The target is a STAS/SEC14 domain-containing protein from a Bacteroidota bacterium: MNHSFEINHEKKYIHYRHSGTIERQDVRRAWEQLILMPEFSRENYNLISDYRDAKFAFTTKDIPIVDSFLISLKDILKDKRNAVIVDGPNETLFSLMYETTASKKLDFHIKTFTTLESAINFLL

The starting design is a 66-residue minibinder: SKKSMSKESRKLRREIKKKIMKRLKNINYGDNPWSEEFIRQVEEPLEKIFDEMDDEELKELLKDLL

Predicted starting complex, target first:
């Protein structure tokens, strides 16, 4: 299990970290745990998705499957911000495609960063 | 890769690539946003993504990047 959640109650965000090779099912499992957290599902905490130690093993065929899952969560995701932190070219491209394809349809505000400081600033 | 891409498909890929590169330059990478090596490393995955998409998917991606 290569992911973790750390809750910042002062700034009201959840710092999600995922390391290693990440496949579509790994993302789904992390999201299923996240939506069980009342800080995210009910108390309107935002999200940092920290992939700096990760490598995505996705293809473009995985994007619609992830999008469909997130659309099923649209009421939880509405007006939330997700600051995605990445450290590689492949992961950056997938994050940018994610910003453009899913986030507008869901009213879920995803933005891509390379530093933790800039990611936190987007959530405040 | 396909041997002959239509003129329209090549135009779509060029425009999408321009917009993606612009967004990459706007991502906060600390004090130094880009190296030439990072930009070259982005082009290969991007071409693989394009090869998986038809012209209608490329048109939709371009519209979303506006």

The site centres on a helical stretch of the target that includes Pro89, Thr92, Leu93, Leu96, Met97 and Thr100. The binder covers it mostly with nonpolar side chains from three helices, while its Glu52 hydrogen-bonds to target Thr60 nearby. All structures and outcomes here are computed predictions, not laboratory measurements.

Is predicted binding worse or better with R23E and F38W?

Result: Neither; it is about the same. Binder Arg23 only grazes target Leu96, Glu99 and Thr100, and glutamate finds no lasting contact. Binder Trp38 keeps the phenylalanine's contact with target Gly88 but not Pro89. The starting design stays.

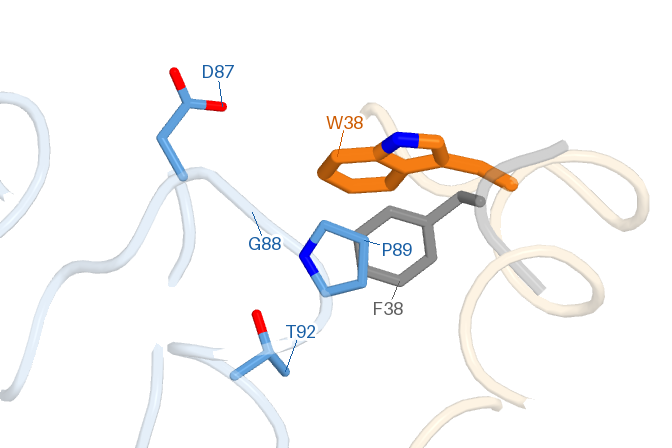
F38W beside target Asp87, Gly88, Pro89 and Thr92, with the old side chain gray, the new one orange and target residues blue. Dashes in these pictures mark polar contacts in a single prediction; the text follows the consensus of the predictions, so the two can differ.

How would you characterise the outcome of Q41W and E52H?

Result: Impaired predicted binding. Originally, binder Gln41 rests on target Pro89 and binder Glu52 hydrogen-bonds to target Thr60. Disturbing either could be costly, but the candidate cannot be placed reliably, so its contacts are unknown.

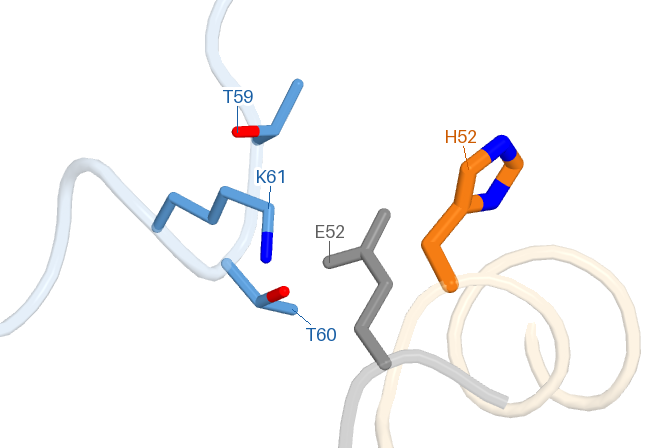
E52H beside target Thr59, Thr60 and Lys61.

What's the verdict on Y29F and F38M?

Result: Neutral, with predicted binding little changed. Binder Phe29 reaches target Phe113, where tyrosine had no steady partner, and binder Trp34 gains target Pro89. Binder Met38 loosens the hold on target Gly88 and Pro89, so gains and losses may cancel.

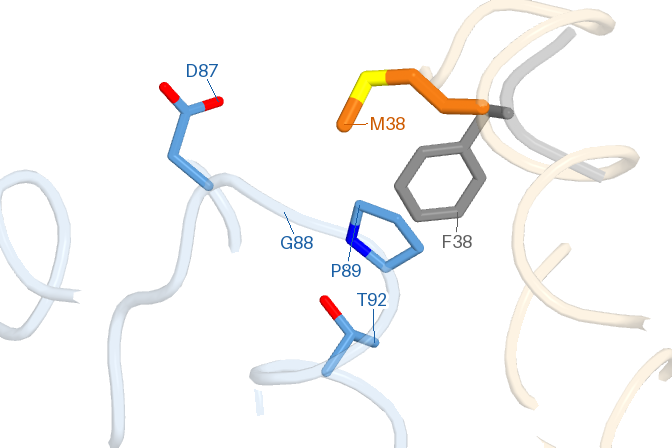
F38M beside target Asp87, Gly88, Pro89 and Thr92.

Is binding expected to be worse or better with I49P and D64N?

Result: Far worse. The mutations replace binder Ile49, which lies against target Thr60 and Met97, and binder Asp64, against target Thr100. No dependable arrangement emerges. Proline lacks a backbone amide hydrogen and may disrupt the binder's second helix, though its effect is not isolated.

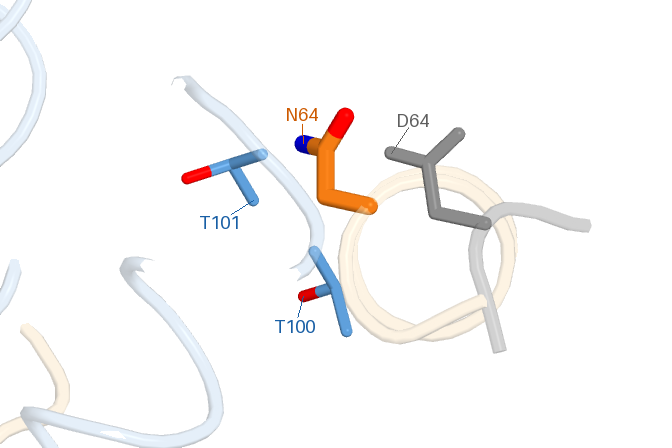
D64N laid onto the earlier design's pose, near target Thr100 and Thr101.

How would you describe the outcome of Y29L and G30L?

Result: Essentially unchanged predicted binding. Neither binder loop position holds the target before or after. Neighbouring Asp31 gains hydrogen bonds to target Thr114, Thr115 and Ser118, and the contacts do not explain why these bring no benefit.

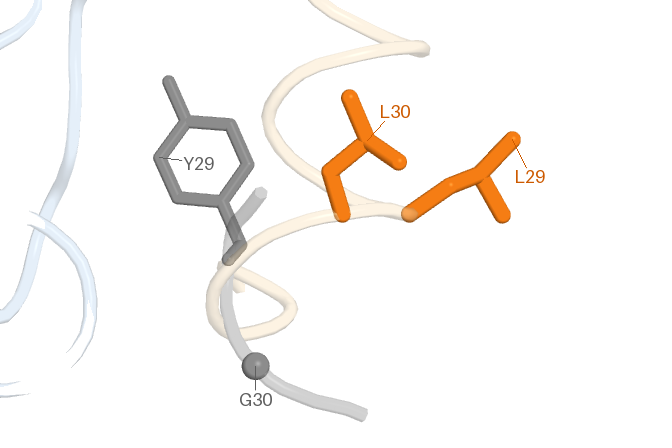
Y29L and G30L, with the old binder laid onto the new pose and no target residue near enough to draw.

What's the verdict on L24F, Y29L and E52Y?

Result: Unfavourable, with much weaker predicted binding. Aromatic rings replace binder Leu24, which sits on target Thr92 and Leu96, and binder Glu52, the partner of target Thr60. The new placement is uncertain. Since Y29L is tolerated in the previous candidate, the rings are the likelier cause.

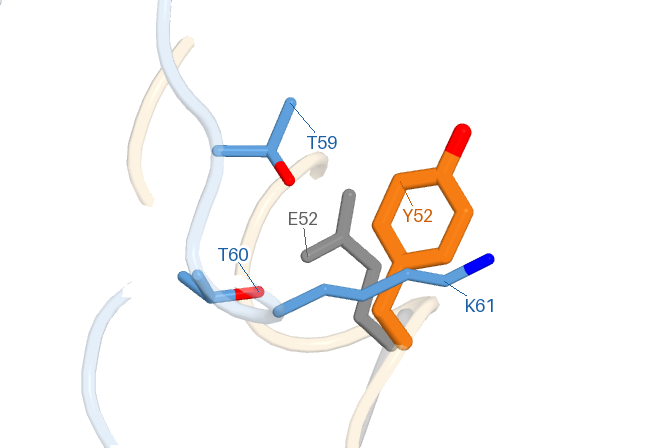
E52Y beside target Thr59, Thr60 and Lys61.

Is modelled binding worse or better with N28Y and I49K?

Result: Far worse. Binder Asn28 only brushes target Thr114, whereas binder Ile49 nestles against target Thr60 and Met97. Burying a charge there is plausibly expensive, but there is no trustworthy structure to confirm it.

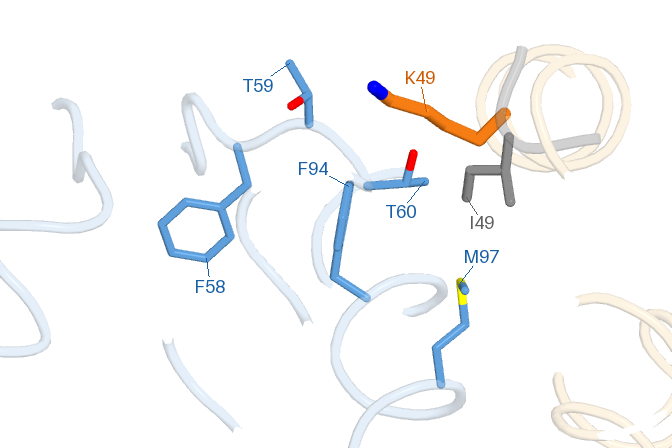
I49K laid onto the earlier design's pose, near target Thr60, Phe94 and Met97.

How would you characterise the outcome of R23K and P45Q?

Result: Greatly improved predicted binding. Where arginine made only glancing contact, binder Lys23 lies along target Leu96 and forms a salt bridge with Glu99. Binder position 45 trades target Leu93 for Asn90, and removing proline may also steady the second helix. Either mutation could drive the gain, and both are carried forward in the best design so far.

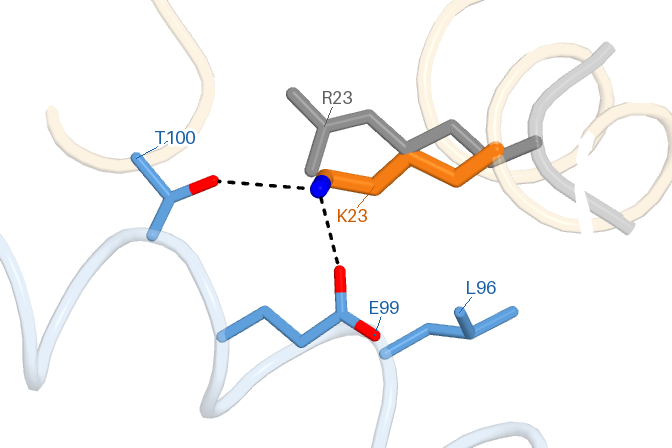
R23K beside target Leu96, Glu99 and Thr100.

What's the verdict on L61F and D64G?

Result: Unfavourable, with weaker predicted binding. In the best design so far, binder Asp64 hydrogen-bonds to target Thr101 and, through its backbone, Lys104. Glycine loses both bonds, which may explain the decline. Binder Phe61 touches target Met97 as leucine does, and new contacts from binder Tyr29 do not compensate.

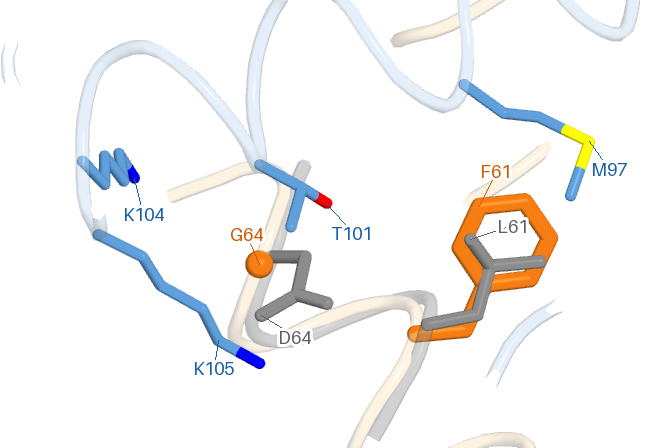
D64G and L61F beside target Met97, Thr101, Lys104 and Lys105.

Is predicted binding worse or better with N28P and Q45Y?

Result: Neither. Binder position 28 exchanges a backbone hydrogen bond to target Thr114 for packing against Phe113, while binder Tyr45 keeps target Asn90 and adds Pro89. Elsewhere in the binder, Tyr29 gains packing and Glu52 loses its bond to target Thr60. Neither mutation is kept.

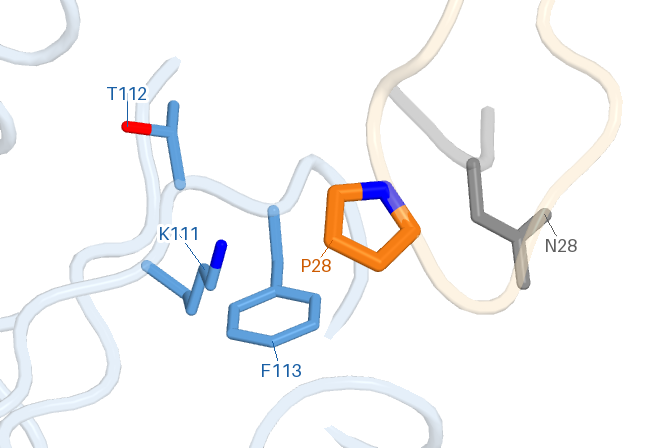
N28P near target Lys111, Thr112 and Phe113, with the old binder laid onto the new pose.

How would you describe the outcome of Q41W, M53Q and D64L?

Result: Severely impaired predicted binding. Binder positions 41 and 53 let go of target Pro89 and Thr60 respectively. Binder Leu64 loses the bonds to target Thr101 and Lys104 and merely skims Met97. The binder shifts, perhaps because several footholds vanish together.

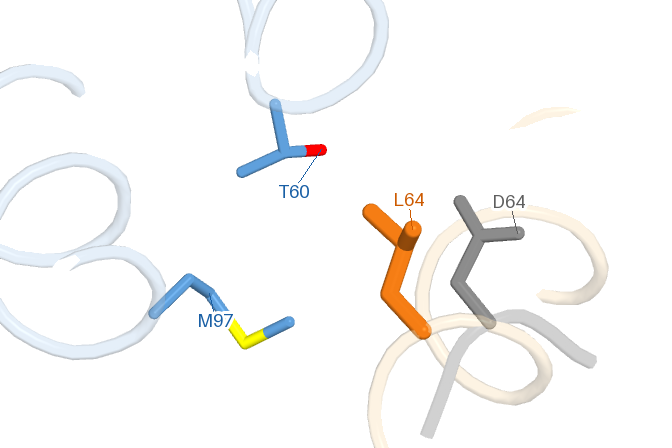
D64L near target Thr60 and Met97, with the old binder laid onto the new pose.

What's the verdict on K23F and K63D?

Result: Unfavourable; modelled binding weakens. Binder Phe23 meets target Thr100, giving up Leu96 and the Glu99 salt bridge. Binder position 63 keeps its backbone bond to target Lys104, but binder Ile49 and Glu52 lose contacts with target Thr60. The ring may alter how the binder sits.

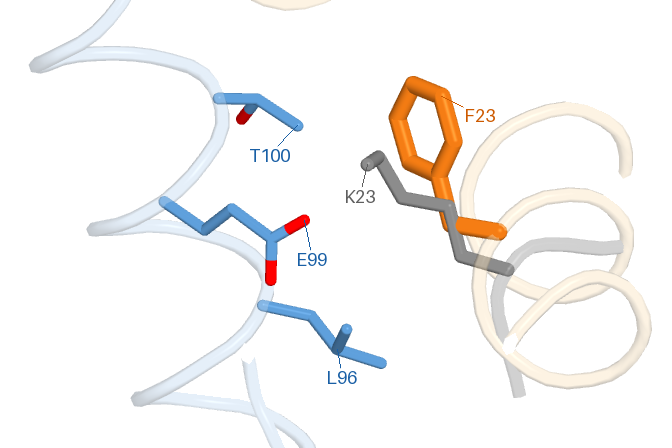
K23F beside target Leu96, Glu99 and Thr100.

Is binding expected to be worse or better with I20F, K23W and F38M?

Result: Worse. Binder Phe20 presses more closely than isoleucine on target Leu93 and Leu96. However, binder Trp23 keeps target Leu96 without the salt bridge, binder Met38 leaves target Gly88 and Pro89, and binder Leu24 loses target Leu96. The new rings may crowd the face of the first helix.

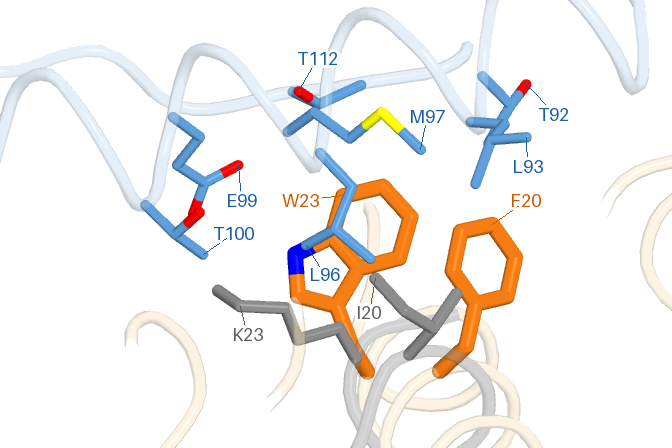
K23W and I20F beside target Leu93, Leu96, Met97 and Glu99.

How would you characterise the outcome of I49M and L66Q?

Result: Improved predicted binding. Binder Met49 keeps isoleucine's contacts with target Thr60, Leu93 and Phe94 and adds Met97, suggesting that a flexible nonpolar chain suits this patch. Binder Gln66 turns a faint contact with target Lys104 into a backbone hydrogen bond. The binder's Tyr29 gains target Phe113 and Phe122, although its Ile27 and Glu52 lose contacts. Both mutations enter the best design so far.

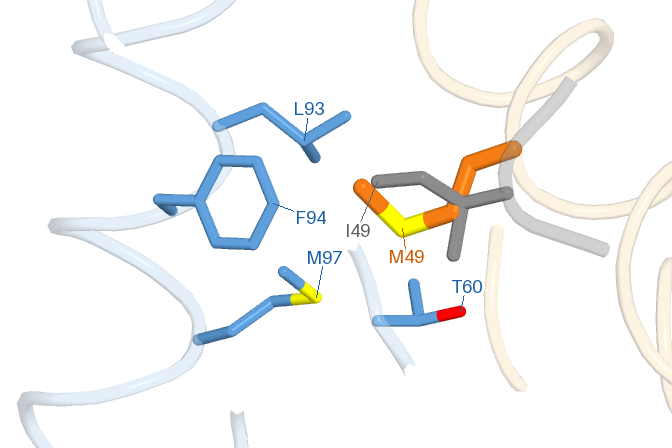
I49M beside target Thr60, Leu93, Phe94 and Met97.

What's the verdict on K23L and N28T?

Result: Neutral. Predicted binding is about the same, although binder Leu23 loses the salt bridge to target Glu99 and binder position 28 moves from target Thr112 and Phe113 to Lys111. New packing by binder Asp64 and Leu65 on target Thr101 and Thr100 may compensate.

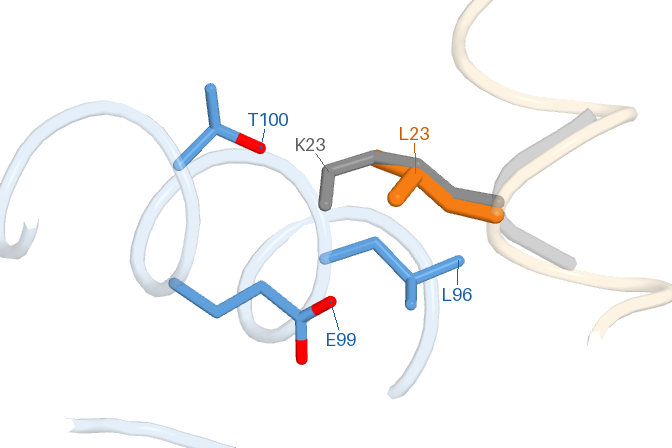
K23L beside target Leu96, Glu99 and Thr100.

Is modelled binding worse or better with K23V and F38H?

Result: Neither. Binder Val23 also forfeits the salt bridge, with the same gains at binder Asp64 and Leu65. Binder His38 preserves the ring's packing on target Gly88, Pro89 and Thr92, dropping Asp87 but hydrogen-bonding to Thr92. The best design so far stays.

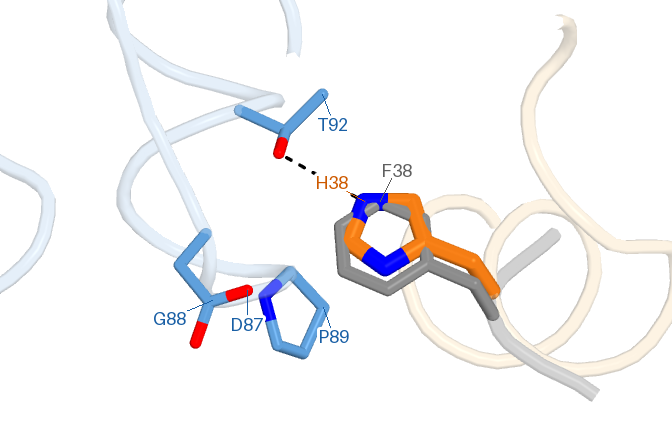
F38H beside target Asp87, Gly88, Pro89 and Thr92.

How would you describe the outcome of F38E and E52D?

Result: Severely impaired predicted binding. Binder Glu38 abandons target Asp87, Gly88, Pro89 and Thr92, possibly repelled by the aspartate, and binder Asn28 and Tyr29 lose target Phe113. Binder position 52 scarcely reaches the target before or after, making the lost ring the likelier cause.

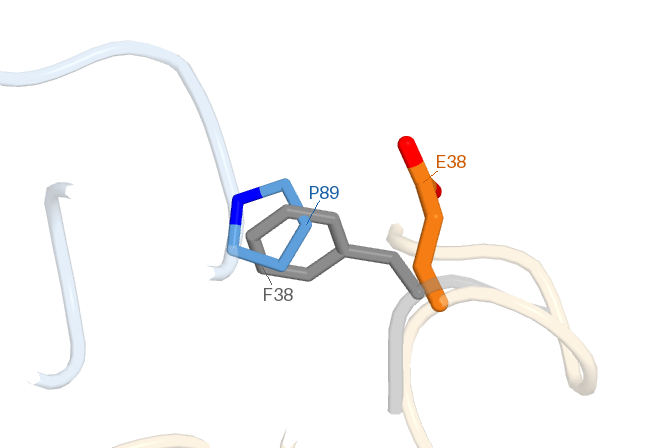
F38E near target Pro89, with the old binder laid onto the new pose.

What's the verdict on L24I and F38S?

Result: Unfavourable, with far weaker predicted binding. Binder Ile24 still meets target Leu96, but binder Ser38 only grazes target Pro89. The binder shifts, losing its Lys23 salt bridge and its Tyr29 packing on target Phe113 and Phe122. Serine is probably too small to replace the ring.

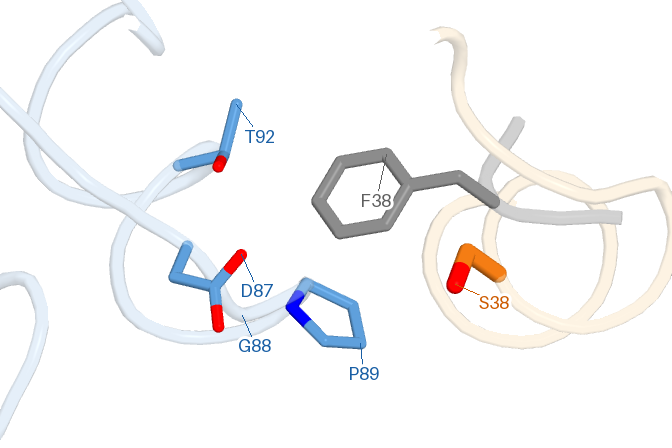
F38S beside target Asp87, Gly88, Pro89 and Thr92.

Is predicted binding worse or better with N26K, M53L and L61R?

Result: Better. Binder Arg61 retains target Met97 and extends to Ile63 and Pro64. Binder Leu53 settles on target Lys61, where methionine only brushed Thr60, and binder Tyr29 and Asp64 gain hydrogen bonds to target Asn121 and Thr101. These gains appear to outweigh two costs: the previously unengaged binder position 26 brings a positive charge near target Lys111, and binder Met49 loses target Leu93 and Phe94. All three mutations are kept.

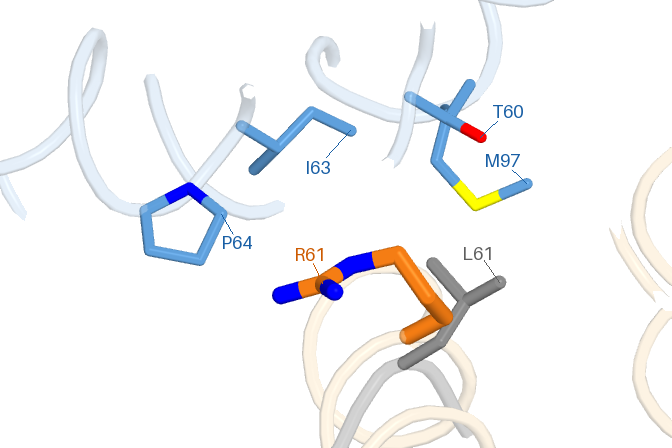
L61R beside target Thr60, Ile63, Pro64 and Met97.

The best design overall carries R23K, N26K, P45Q, I49M, M53L, L61R and L66Q. Its interface is confidently modelled, and it is predicted to bind far better than the start.

Its sequence is: SKKSMSKESRKLRREIKKKIMKKLKKINYGDNPWSEEFIRQVEEQLEKMFDELDDEELKERLKDLQ

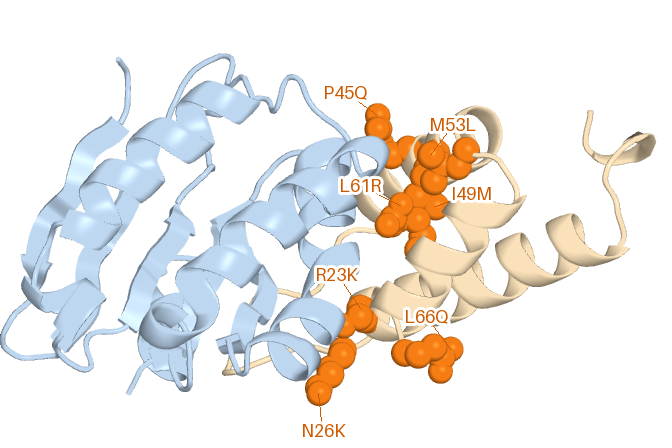
The whole final complex, with the target pale blue, the binder pale orange and side chains that differ from the start as orange spheres.

For this target, the predictions favour a nonpolar centre, with binder Ile20, Leu24, Val42, Leu46, Met49 and Leu65 covering target Pro89, Thr92, Leu93, Leu96 and Met97. Binder position 38 appears to need a sizeable uncharged side chain near target Gly88 and Pro89: phenylalanine serves, and tryptophan, histidine and methionine can be tolerated. Glutamine or tyrosine suits binder position 45 beside target Asn90, and a long arginine at binder position 61 widens the contact.

Around that centre, the favoured design places its Tyr29 on target Phe113 and Phe122, and draws hydrogen bonds from its Asp31, Asp64 and the Gln66 backbone. Binder Lys23 pairs with target Glu99, although candidates with leucine or valine there do about as well.

The predictions discourage proline or lysine at binder position 49, glutamate or serine at 38, aromatic rings at 23, tryptophan at 41, and the replacements tried for binder Leu24, Glu52 and Asp64. Because every candidate combines mutations, these preferences for single positions remain inferences.